The site on this target, a BolA family transcriptional regulator from Alphaproteobacteria, posed a mixed chemical problem. Positively charged arginines and polar histidines lay among greasy side chains, next to a strand and a loop with backbone groups open to hydrogen bonding. A binder had to cover the nonpolar surface without leaving those polar groups stranded.

Target sequence: MTVKKNIEKKLNNQLQPTLLEVIDESALHAGHAHSRPEGETHFRVRVASSAFNDISRIAAHRMVHDIIKDELSGPIHALSLETIKP

Starting binder, a nanobody of 124 residues: QVQLVESGGGLVQPGGSLRLSCAASGFTSSIKTMAWFRQAPGKEREGVSWLQIKGGVTTYVDSVKDRFTISRHNANNTVYLQMNMLKPEDTAIYYCAATALLTTDFDEELYEYWGQGTQVTVSS

Computed backbone of the complex, before any changes:
Amino acid sequence: MTVKKNIEKKLNNQLQPTLLEVIDESALHAGHAHSRPEGETHFRVRVASSAFNDISRIAAHRMVHDIIKDELSGPIHALSLETIKP
Amino acid sequence: QVQLVESGGGLVQPGGSLRLSCAASGFTSSIKTMAWFRQAPGKEREGVSWLQIKGGVTTYVDSVKDRFTISRHNANNTVYLQMNMLKPEDTAIYYCAATALLTTDFDEELYEYWGQGTQVTVSS
Repeated sequence: MTVKKNIEKKLNNQLQPTLLEVIDESALHAGHAHSRPEGETHFRVRVASSAFNDISRIAAHRMVHDIIKDELSGPIHALSLETIKP
Repeated sequence: QVQLVESGGGLVQPGGSLRLSCAASGFTSSIKTMAWFRQAPGKEREGVSWLQIKGGVTTYVDSVKDRFTISRHNANNTVYLQMNMLKPEDTAIYYCAATALLTTDFDEELYEYWGQGTQVTVSS
């Protein structure tokens, strides 16, 4: 299962988002010292969920980091994250 | 649990250069993003540049792009801001900030640790 699909599965299961975009942006960073030819190291994630209601923006970011911690500790080198209150 | 200490500020003429340093100590292994912010007199603090440590990914606010470079040496817990072609508008207190989050955002709320700042003055 790809890193993209793992992120999507985990975020869908844990957050039941009304919006979820997981975009592999590794091609935009090809040739950088920290990029891999195979990709899946640089991601843009936008997620809207009622789970973010009534919590701070930093708490929402921490929640996402906890959900995908395996991917962040493994293949992901860089993340652009937007947490949205529906 | 993380302390950040900035240095390298000072007075410089327009067109000049300065290199700021941010030395991090304490539980620095949890830090994933480091950034520079600045606050000019009478203005709100604004982001300047950030660096995601693992991937080495950087960005810059448009007003400093191509003039400033953020960098880090893996062997020490120090982040640098090389500032070239300095303008009077760059006059500000520069703050180093750090967080355990991978973020691409200049939102101060996301940054958990802050230095006390170093003054940069660009004047003829």

Residues are numbered sequentially along each chain, not by an antibody scheme. All structures were predictions, and every judgment of binding was inferred from them rather than measured.

At the start, the binder's CDR3 loop lay across the target's helical residues Arg57, Ile58, His61, Arg62 and His65 and reached the strand at Leu79 and Ser80. CDR2 met the target from Leu72 to Leu79. Each mutant was built from, and compared with, the best design up to that point, called the incumbent.

## Mutant 1: L102V

L102V left predicted binding essentially unchanged. In CDR3, Leu102 had rested against target Leu79 and hydrogen bonded through its backbone to target His65. The shorter valine kept that bond and touched His65, Leu72 and Ala78 instead. One set of nonpolar contacts seemed to substitute for another, and the starting design remained the incumbent.

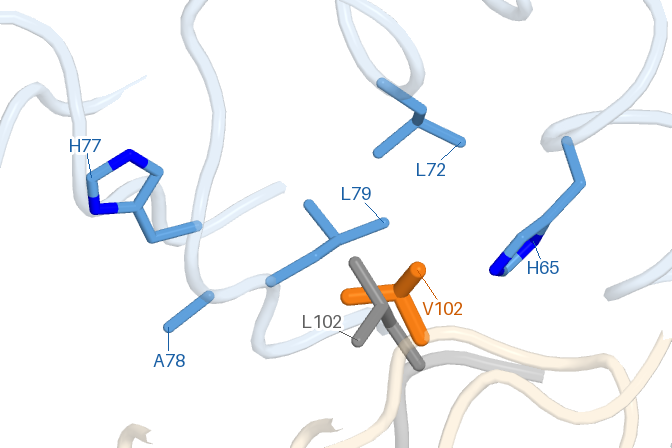
L102V with target His65, Leu72, Ala78 and Leu79, showing the old side chain in gray, the new one in orange and the target's residues in blue. The close-ups each come from a single predicted structure, whose polar contacts are dashed; a bond that most other predictions lack is treated as absent in the text.

## Mutant 2: Q52S

The CDR2 edit Q52S was expected to help. Gln52 had touched target Ala78 and hydrogen bonded to the backbone of Leu79, whereas serine bonded to the backbone of target His77. Binder Lys54 also gained a bond to the backbone of target Ser73, and binder Leu102 reached Ile76 and His77. The smaller side chain may have let both loops settle against this stretch. Q52S was carried forward.

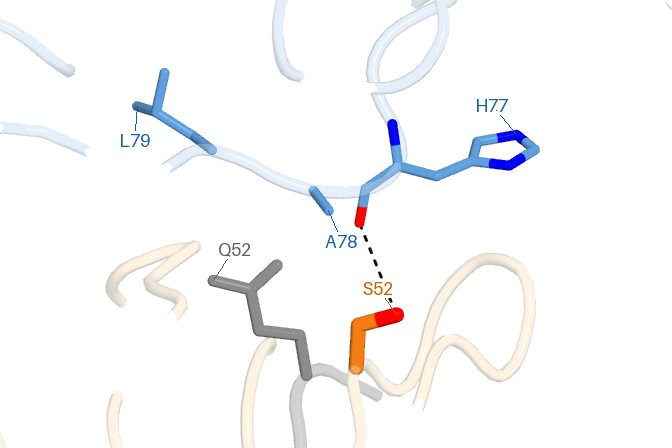
Q52S beside target His77, Ala78 and Leu79.

## Mutant 3: G55I

With G55I, predicted binding was reduced. Gly55 in CDR2 had only grazed target His77, and isoleucine pressed against both His77 and His34. However, binder Ser52 lost its bond to the His77 backbone, and binder Lys54 lost its hold on Ser73 and His77. The branched hydrocarbon apparently disturbed its neighbors while offering no hydrogen bond in return. Glycine stayed.

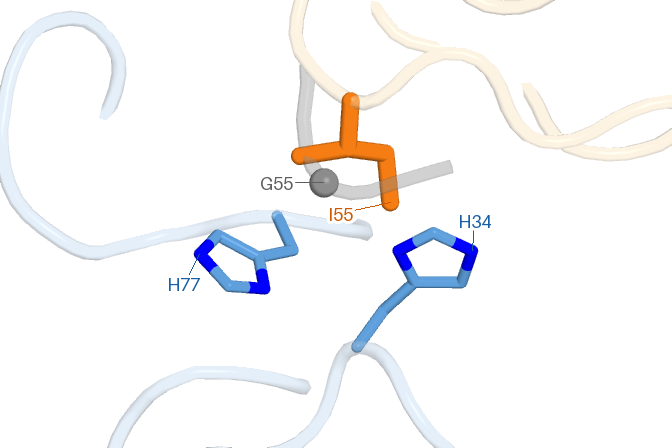
G55I with target His34 and His77.

## Mutant 4: L101M

The predicted effect of L101M was negative. Leu101 in CDR3 had sat against target His61, Arg62 and His65; methionine kept the histidines but exchanged Arg62 for Ile58. Its longer, more flexible chain may have fitted this helix face less snugly, and the edit was dropped.

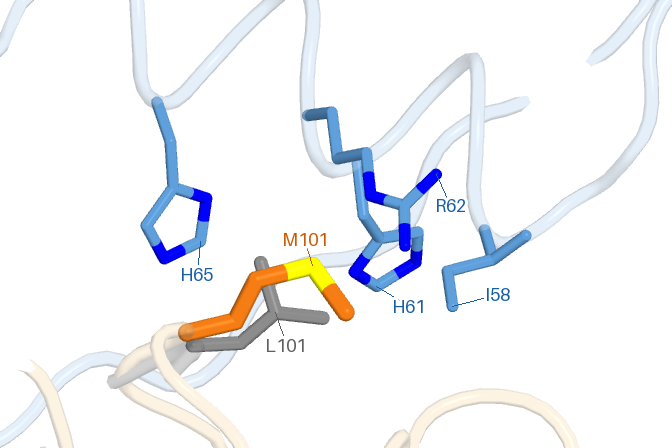
L101M among target Ile58, His61, Arg62 and His65.

## Mutant 5: L102I+E112D

L102I+E112D was expected to be a weaker binder. Leu102 had spanned target Ile76 through Leu79, while isoleucine touched only Leu72 and Ala78, though it kept the backbone bond to His65. Further along CDR3, Asp112 preserved the salt bridge that Glu112 had made with target Arg62 but no longer reached Ile58. Either loss of nonpolar contact could have been responsible, and neither edit was kept.

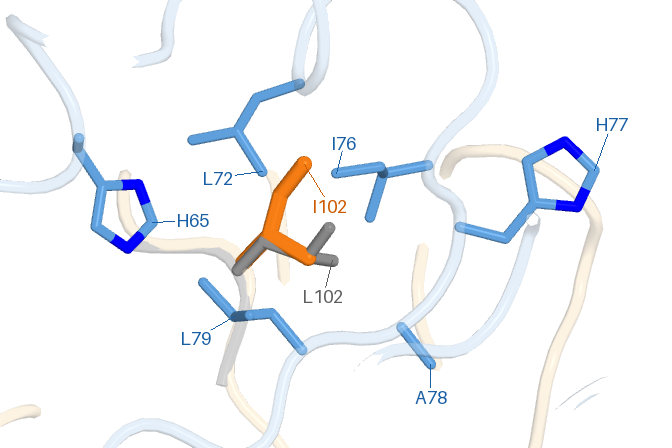
The L102I edit with target His65, Leu72 and Ile76 through Leu79.

## Mutant 6: D107Y

D107Y was computed to be roughly neutral. Tyrosine still lay against target Arg57 but could not make the salt bridge of Asp107. The neighboring CDR3 acids changed partners: Glu109 formed a salt bridge with Arg57, while Asp105 left it to hydrogen bond with target Ser80 and the Leu81 backbone. Gains and losses apparently balanced, and the incumbent stood.

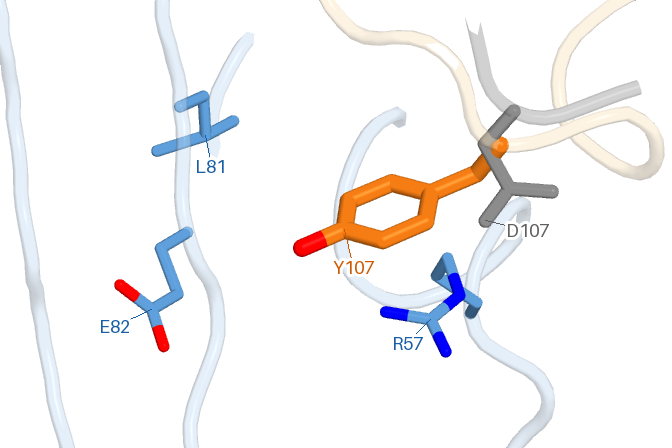
D107Y near target Arg57, Leu81 and Glu82.

## Mutant 7: W50H+D107Y

For W50H+D107Y, predicted binding was greatly improved. Neither tryptophan nor histidine at CDR2 position 50 made a steady contact with the target, and Tyr107 again lay against target Arg57. Binder Thr104 gained contact with target Ala78 and a hydrogen bond to the Leu79 backbone, and Asp105 bonded to Ser80. Meanwhile, binder Ser52 lost its bond to His77, and Leu102 withdrew from Ala78 and Leu79.

Since D107Y alone had been neutral, the gain depended on W50H, either by itself or together with the tyrosine. Removing the bulky tryptophan may have let CDR3 sit differently against the strand. This mutant became the incumbent.

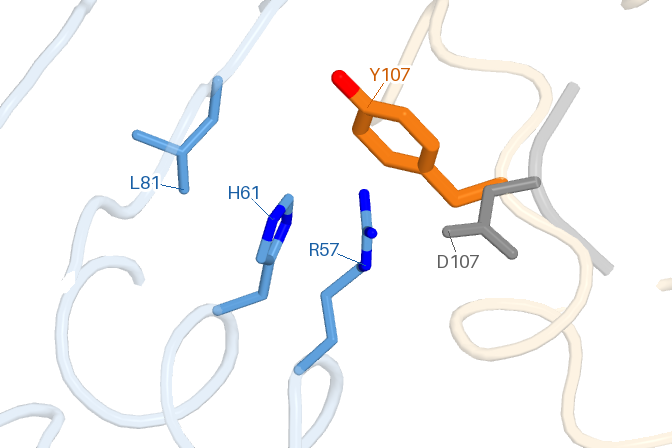
The D107Y edit of W50H+D107Y, with target Arg57, His61 and Leu81.

## Mutant 8: E112R

The charge reversal E112R was expected to hurt. Glu112 had touched target Ile58 and formed a salt bridge with target Arg62. Arginine did neither and placed a positive charge close to Arg62, with which binder Leu101 also lost contact. Attraction had probably turned into repulsion, and glutamate was retained.

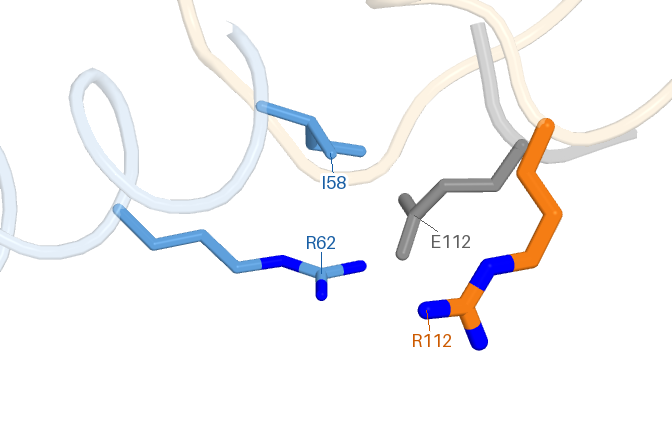
E112R facing target Ile58 and Arg62.

## Mutant 9: T103S

T103S was computed to be unfavorable. Both threonine and serine at this CDR3 position only brushed target Leu79, so direct contacts did not explain the result. Binder Leu102 regained Ala78 and Leu79 while Glu112 lost Ile58, hinting that threonine's methyl group helped shape the loop. The edit was set aside.

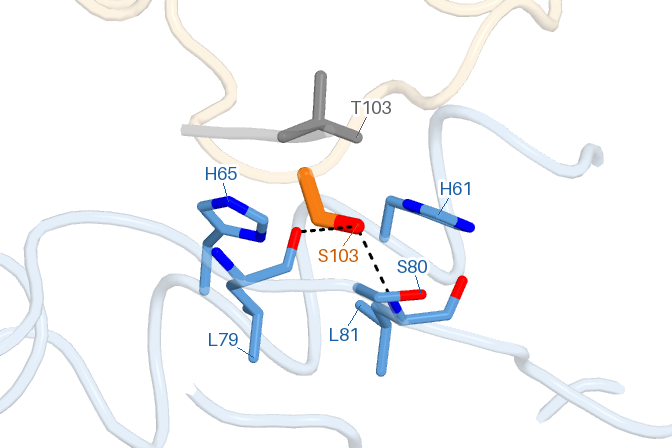
T103S near target His61, His65 and Leu79 through Leu81.

## Mutant 10: E109Q

E109Q had a strongly negative predicted effect. Glu109 had lain along target Arg57 and formed a salt bridge with it. Glutamine, similar in size but uncharged, made only glancing contact with Arg57 and Ile58. Binder Leu101 and Glu112 also lost contacts on the same helix, suggesting that the charge pair anchored this part of CDR3. The incumbent was kept.

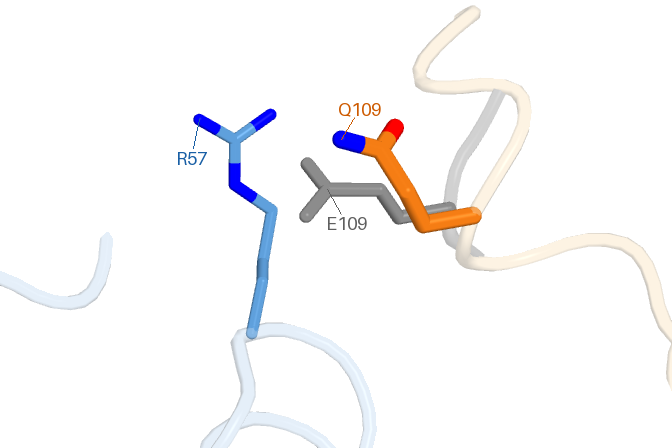
E109Q opposite target Arg57.

## Mutant 11: L102A+D105H

L102A+D105H was expected to be a far weaker binder. In the incumbent, Leu102 touched target Ile76 and His77, and Asp105 hydrogen bonded to Ser80 and the Leu81 backbone. The mutant could not be placed reliably on the target, so its new contacts were unknown. It had lost both a nonpolar side chain and a carboxylate, and the blame could not be divided. Both edits were discarded.

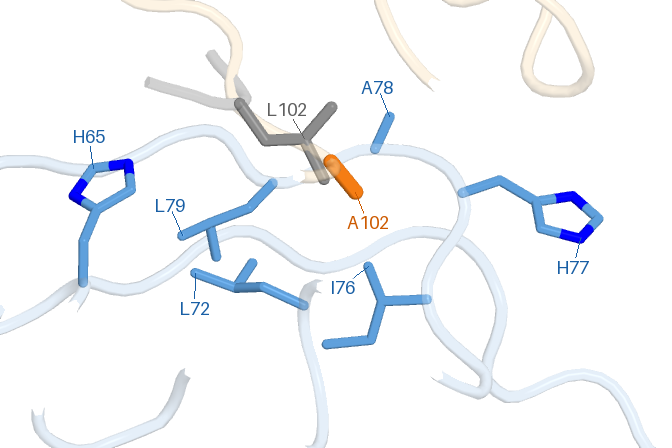
The L102A edit with target His65, Leu72 and Ile76 through Leu79.

## Mutant 12: K54R

Predicted binding was about the same with K54R. Lys54 in CDR2 had hydrogen bonded to the backbone of target Leu72, Ser73, Gly74 and Ile76 and leaned on His77. Arginine kept the bonds to Leu72, Gly74 and Ile76. Either long, positive side chain seemed able to serve these backbone oxygens, and lysine stayed.

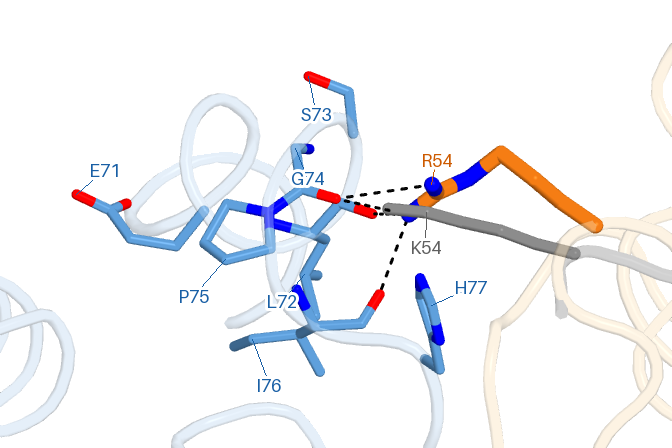
K54R beside target Glu71 through His77.

## Mutant 13: L101H+L102V

L101H+L102V was computed to be highly unfavorable. His101 touched target Ile58 and His61 but gave up leucine's contacts with Arg62 and His65. Val102 touched Leu72 and Ala78 in place of Ile76 and His77, and the backbone bond to His65 disappeared. L102V had been neutral earlier, which cast suspicion on the polar His101, but that was in a different background and did not isolate the cause. Neither edit went forward.

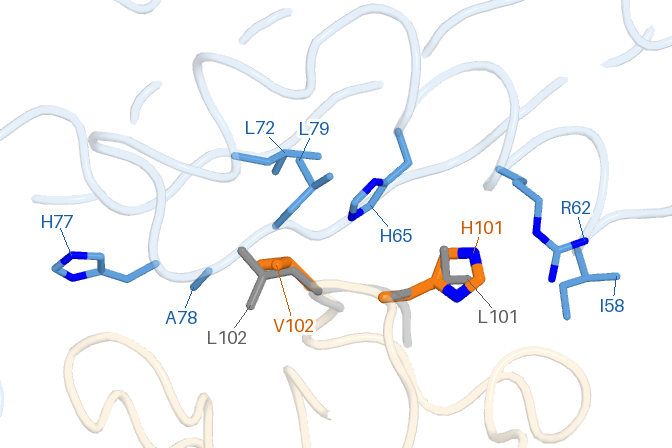
L101H+L102V with target Ile58, Arg62, His65, Leu72 and Ala78.

## Mutant 14: L110F

L110F was expected to hurt badly. Phenylalanine touched the same target residues as leucine had: Arg57, Ile58 and His61. Elsewhere in CDR3, however, Thr104 lost Ala78 and its backbone pairing with target Leu79, and Leu102 shifted from Ile76 toward Ala78 and Leu79. The larger ring may have pushed the loop out of position along the strand, so leucine was retained.

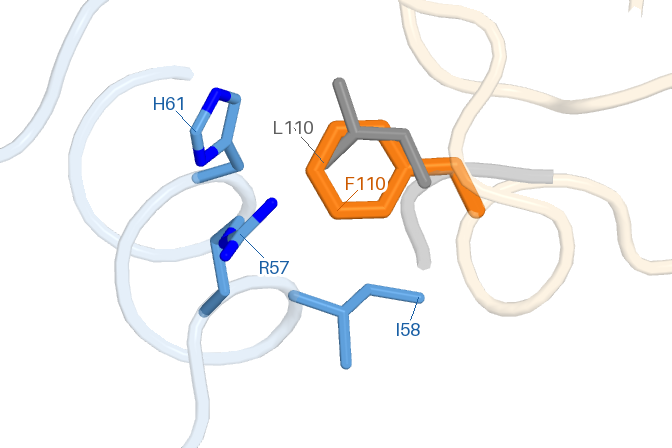
L110F against target Arg57, Ile58 and His61.

## Mutant 15: Y107A

Y107A sharply reduced predicted binding. Alanine scarcely reached target Arg57, against which tyrosine had rested. Binder Asp105 abandoned Ser80 for a salt bridge with Arg57, and Thr104 lost Ala78. Aspartate and tyrosine had both engaged the arginine and performed alike earlier, so this position seemed to need a side chain able to do that, by charge or with a ring. Tyrosine stayed.

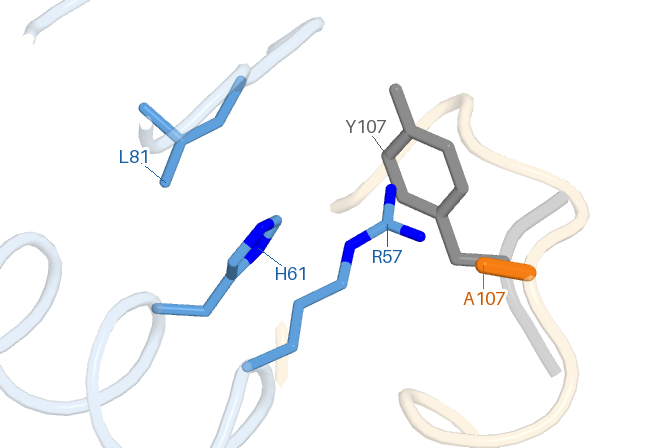
Y107A with target Arg57, His61 and Leu81.

## Mutant 16: L102F

The predicted effect of L102F was strongly negative. Phenylalanine kept the backbone bond to target His65 but lay against His65, Leu72 and Leu79 rather than Ile76 and His77. Binder Thr104 lost contact with Ala78, and Asp105 sat less closely against Ser80. The ring was probably too bulky to fit without displacing those neighbors, and the incumbent was unchanged.

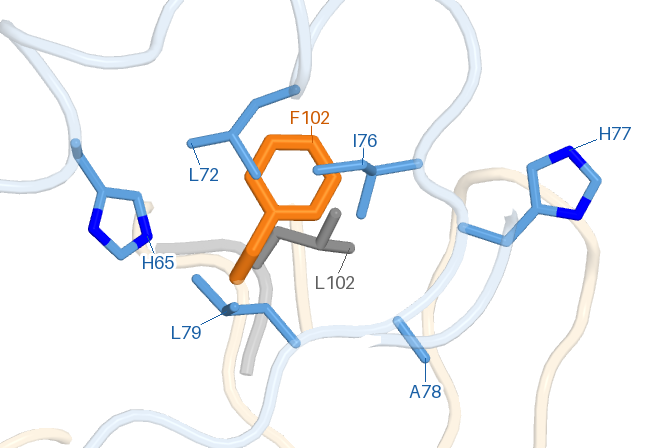
L102F among target His65, Leu72, Ile76, His77 and Leu79.

## Mutant 17: D105S

D105S was expected to be a much weaker binder. Asp105 had nestled against target Ser80 and hydrogen bonded to it and to the Leu81 backbone. Serine merely grazed Leu81, and binder Thr104 lost Ala78. A short hydroxyl apparently could not replace the carboxylate's reach and bonding along the strand, and the edit was dropped.

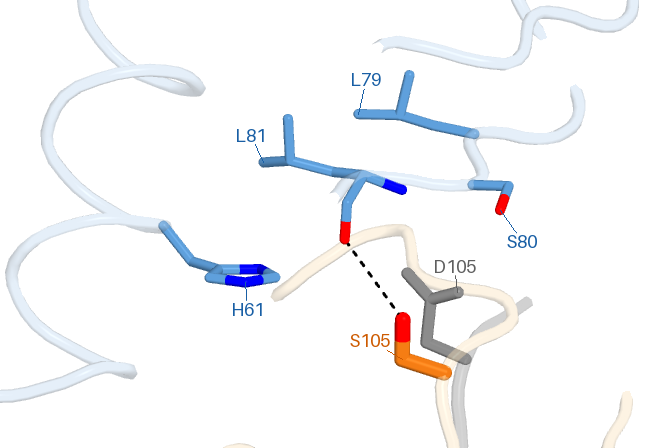
D105S beside target Leu79, Ser80 and Leu81.

## Mutant 18: G55H

G55H improved predicted binding. Where glycine had hardly met target His34 and His77, histidine lay against His77 and hydrogen bonded to it. The gain came even though binder Lys54 lost its bonds to the backbone of Leu72, Gly74 and Ile76. Isoleucine had also touched His77, in an earlier background, so histidine's advantage plausibly lay in its polar ring rather than in bulk. G55H was carried forward.

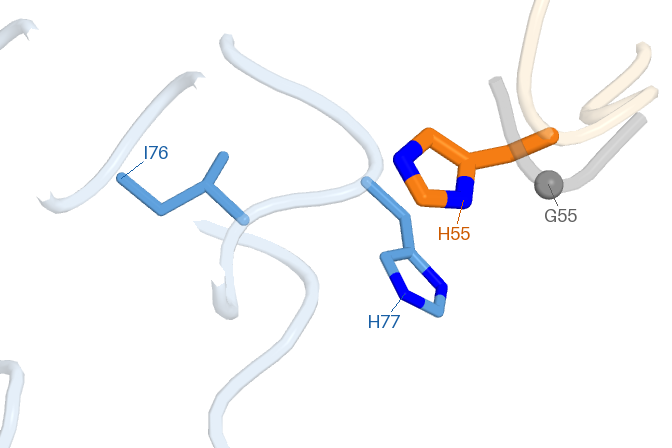
G55H with target Ile76 and His77.

## What the predictions favored

The best design overall carried W50H+Q52S+G55H+D107Y. It was expected to be a far stronger binder than the start, and its interface was modelled with confidence.

Final sequence: QVQLVESGGGLVQPGGSLRLSCAASGFTSSIKTMAWFRQAPGKEREGVSHLSIKHGVTTYVDSVKDRFTISRHNANNTVYLQMNMLKPEDTAIYYCAATALLTTDFYEELYEYWGQGTQVTVSS

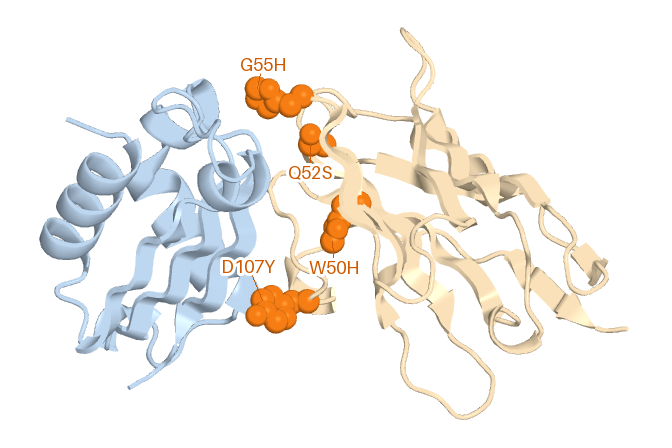
The whole final complex, with the target in pale blue, the binder in pale orange and the side chains that differ from the start as orange spheres.

Along the target's helix, the predictions favored acids opposite the arginines: binder Glu109 for Arg57 and Glu112 for Arg62, with Tyr107 also covering Arg57. They favored leucine at binder positions 101, 102 and 110, respectively against target His65, against Ile76 and His77, and against Arg57, Ile58 and His61. Valine was tolerated at 102 in the starting design.

Along the target's strand, they favored hydrogen bonding, from binder Thr104 to the Leu79 backbone and from Asp105 to Ser80 and Leu81, with threonine kept at 103. In CDR2, they favored a small serine at 52, lysine or arginine at 54 and a polar ring at 55 to meet target His77. Histidine was preferred to tryptophan at 50, at least alongside Tyr107, despite making no steady contact.

The changes to avoid, by these predictions, were phenylalanine at binder position 102 or 110, methionine at 101, isoleucine at 55, small side chains at 105 or 107, and neutralizing the charge at 109 or reversing it at 112. Touching more of the target was not enough when it cost neighboring residues their hold.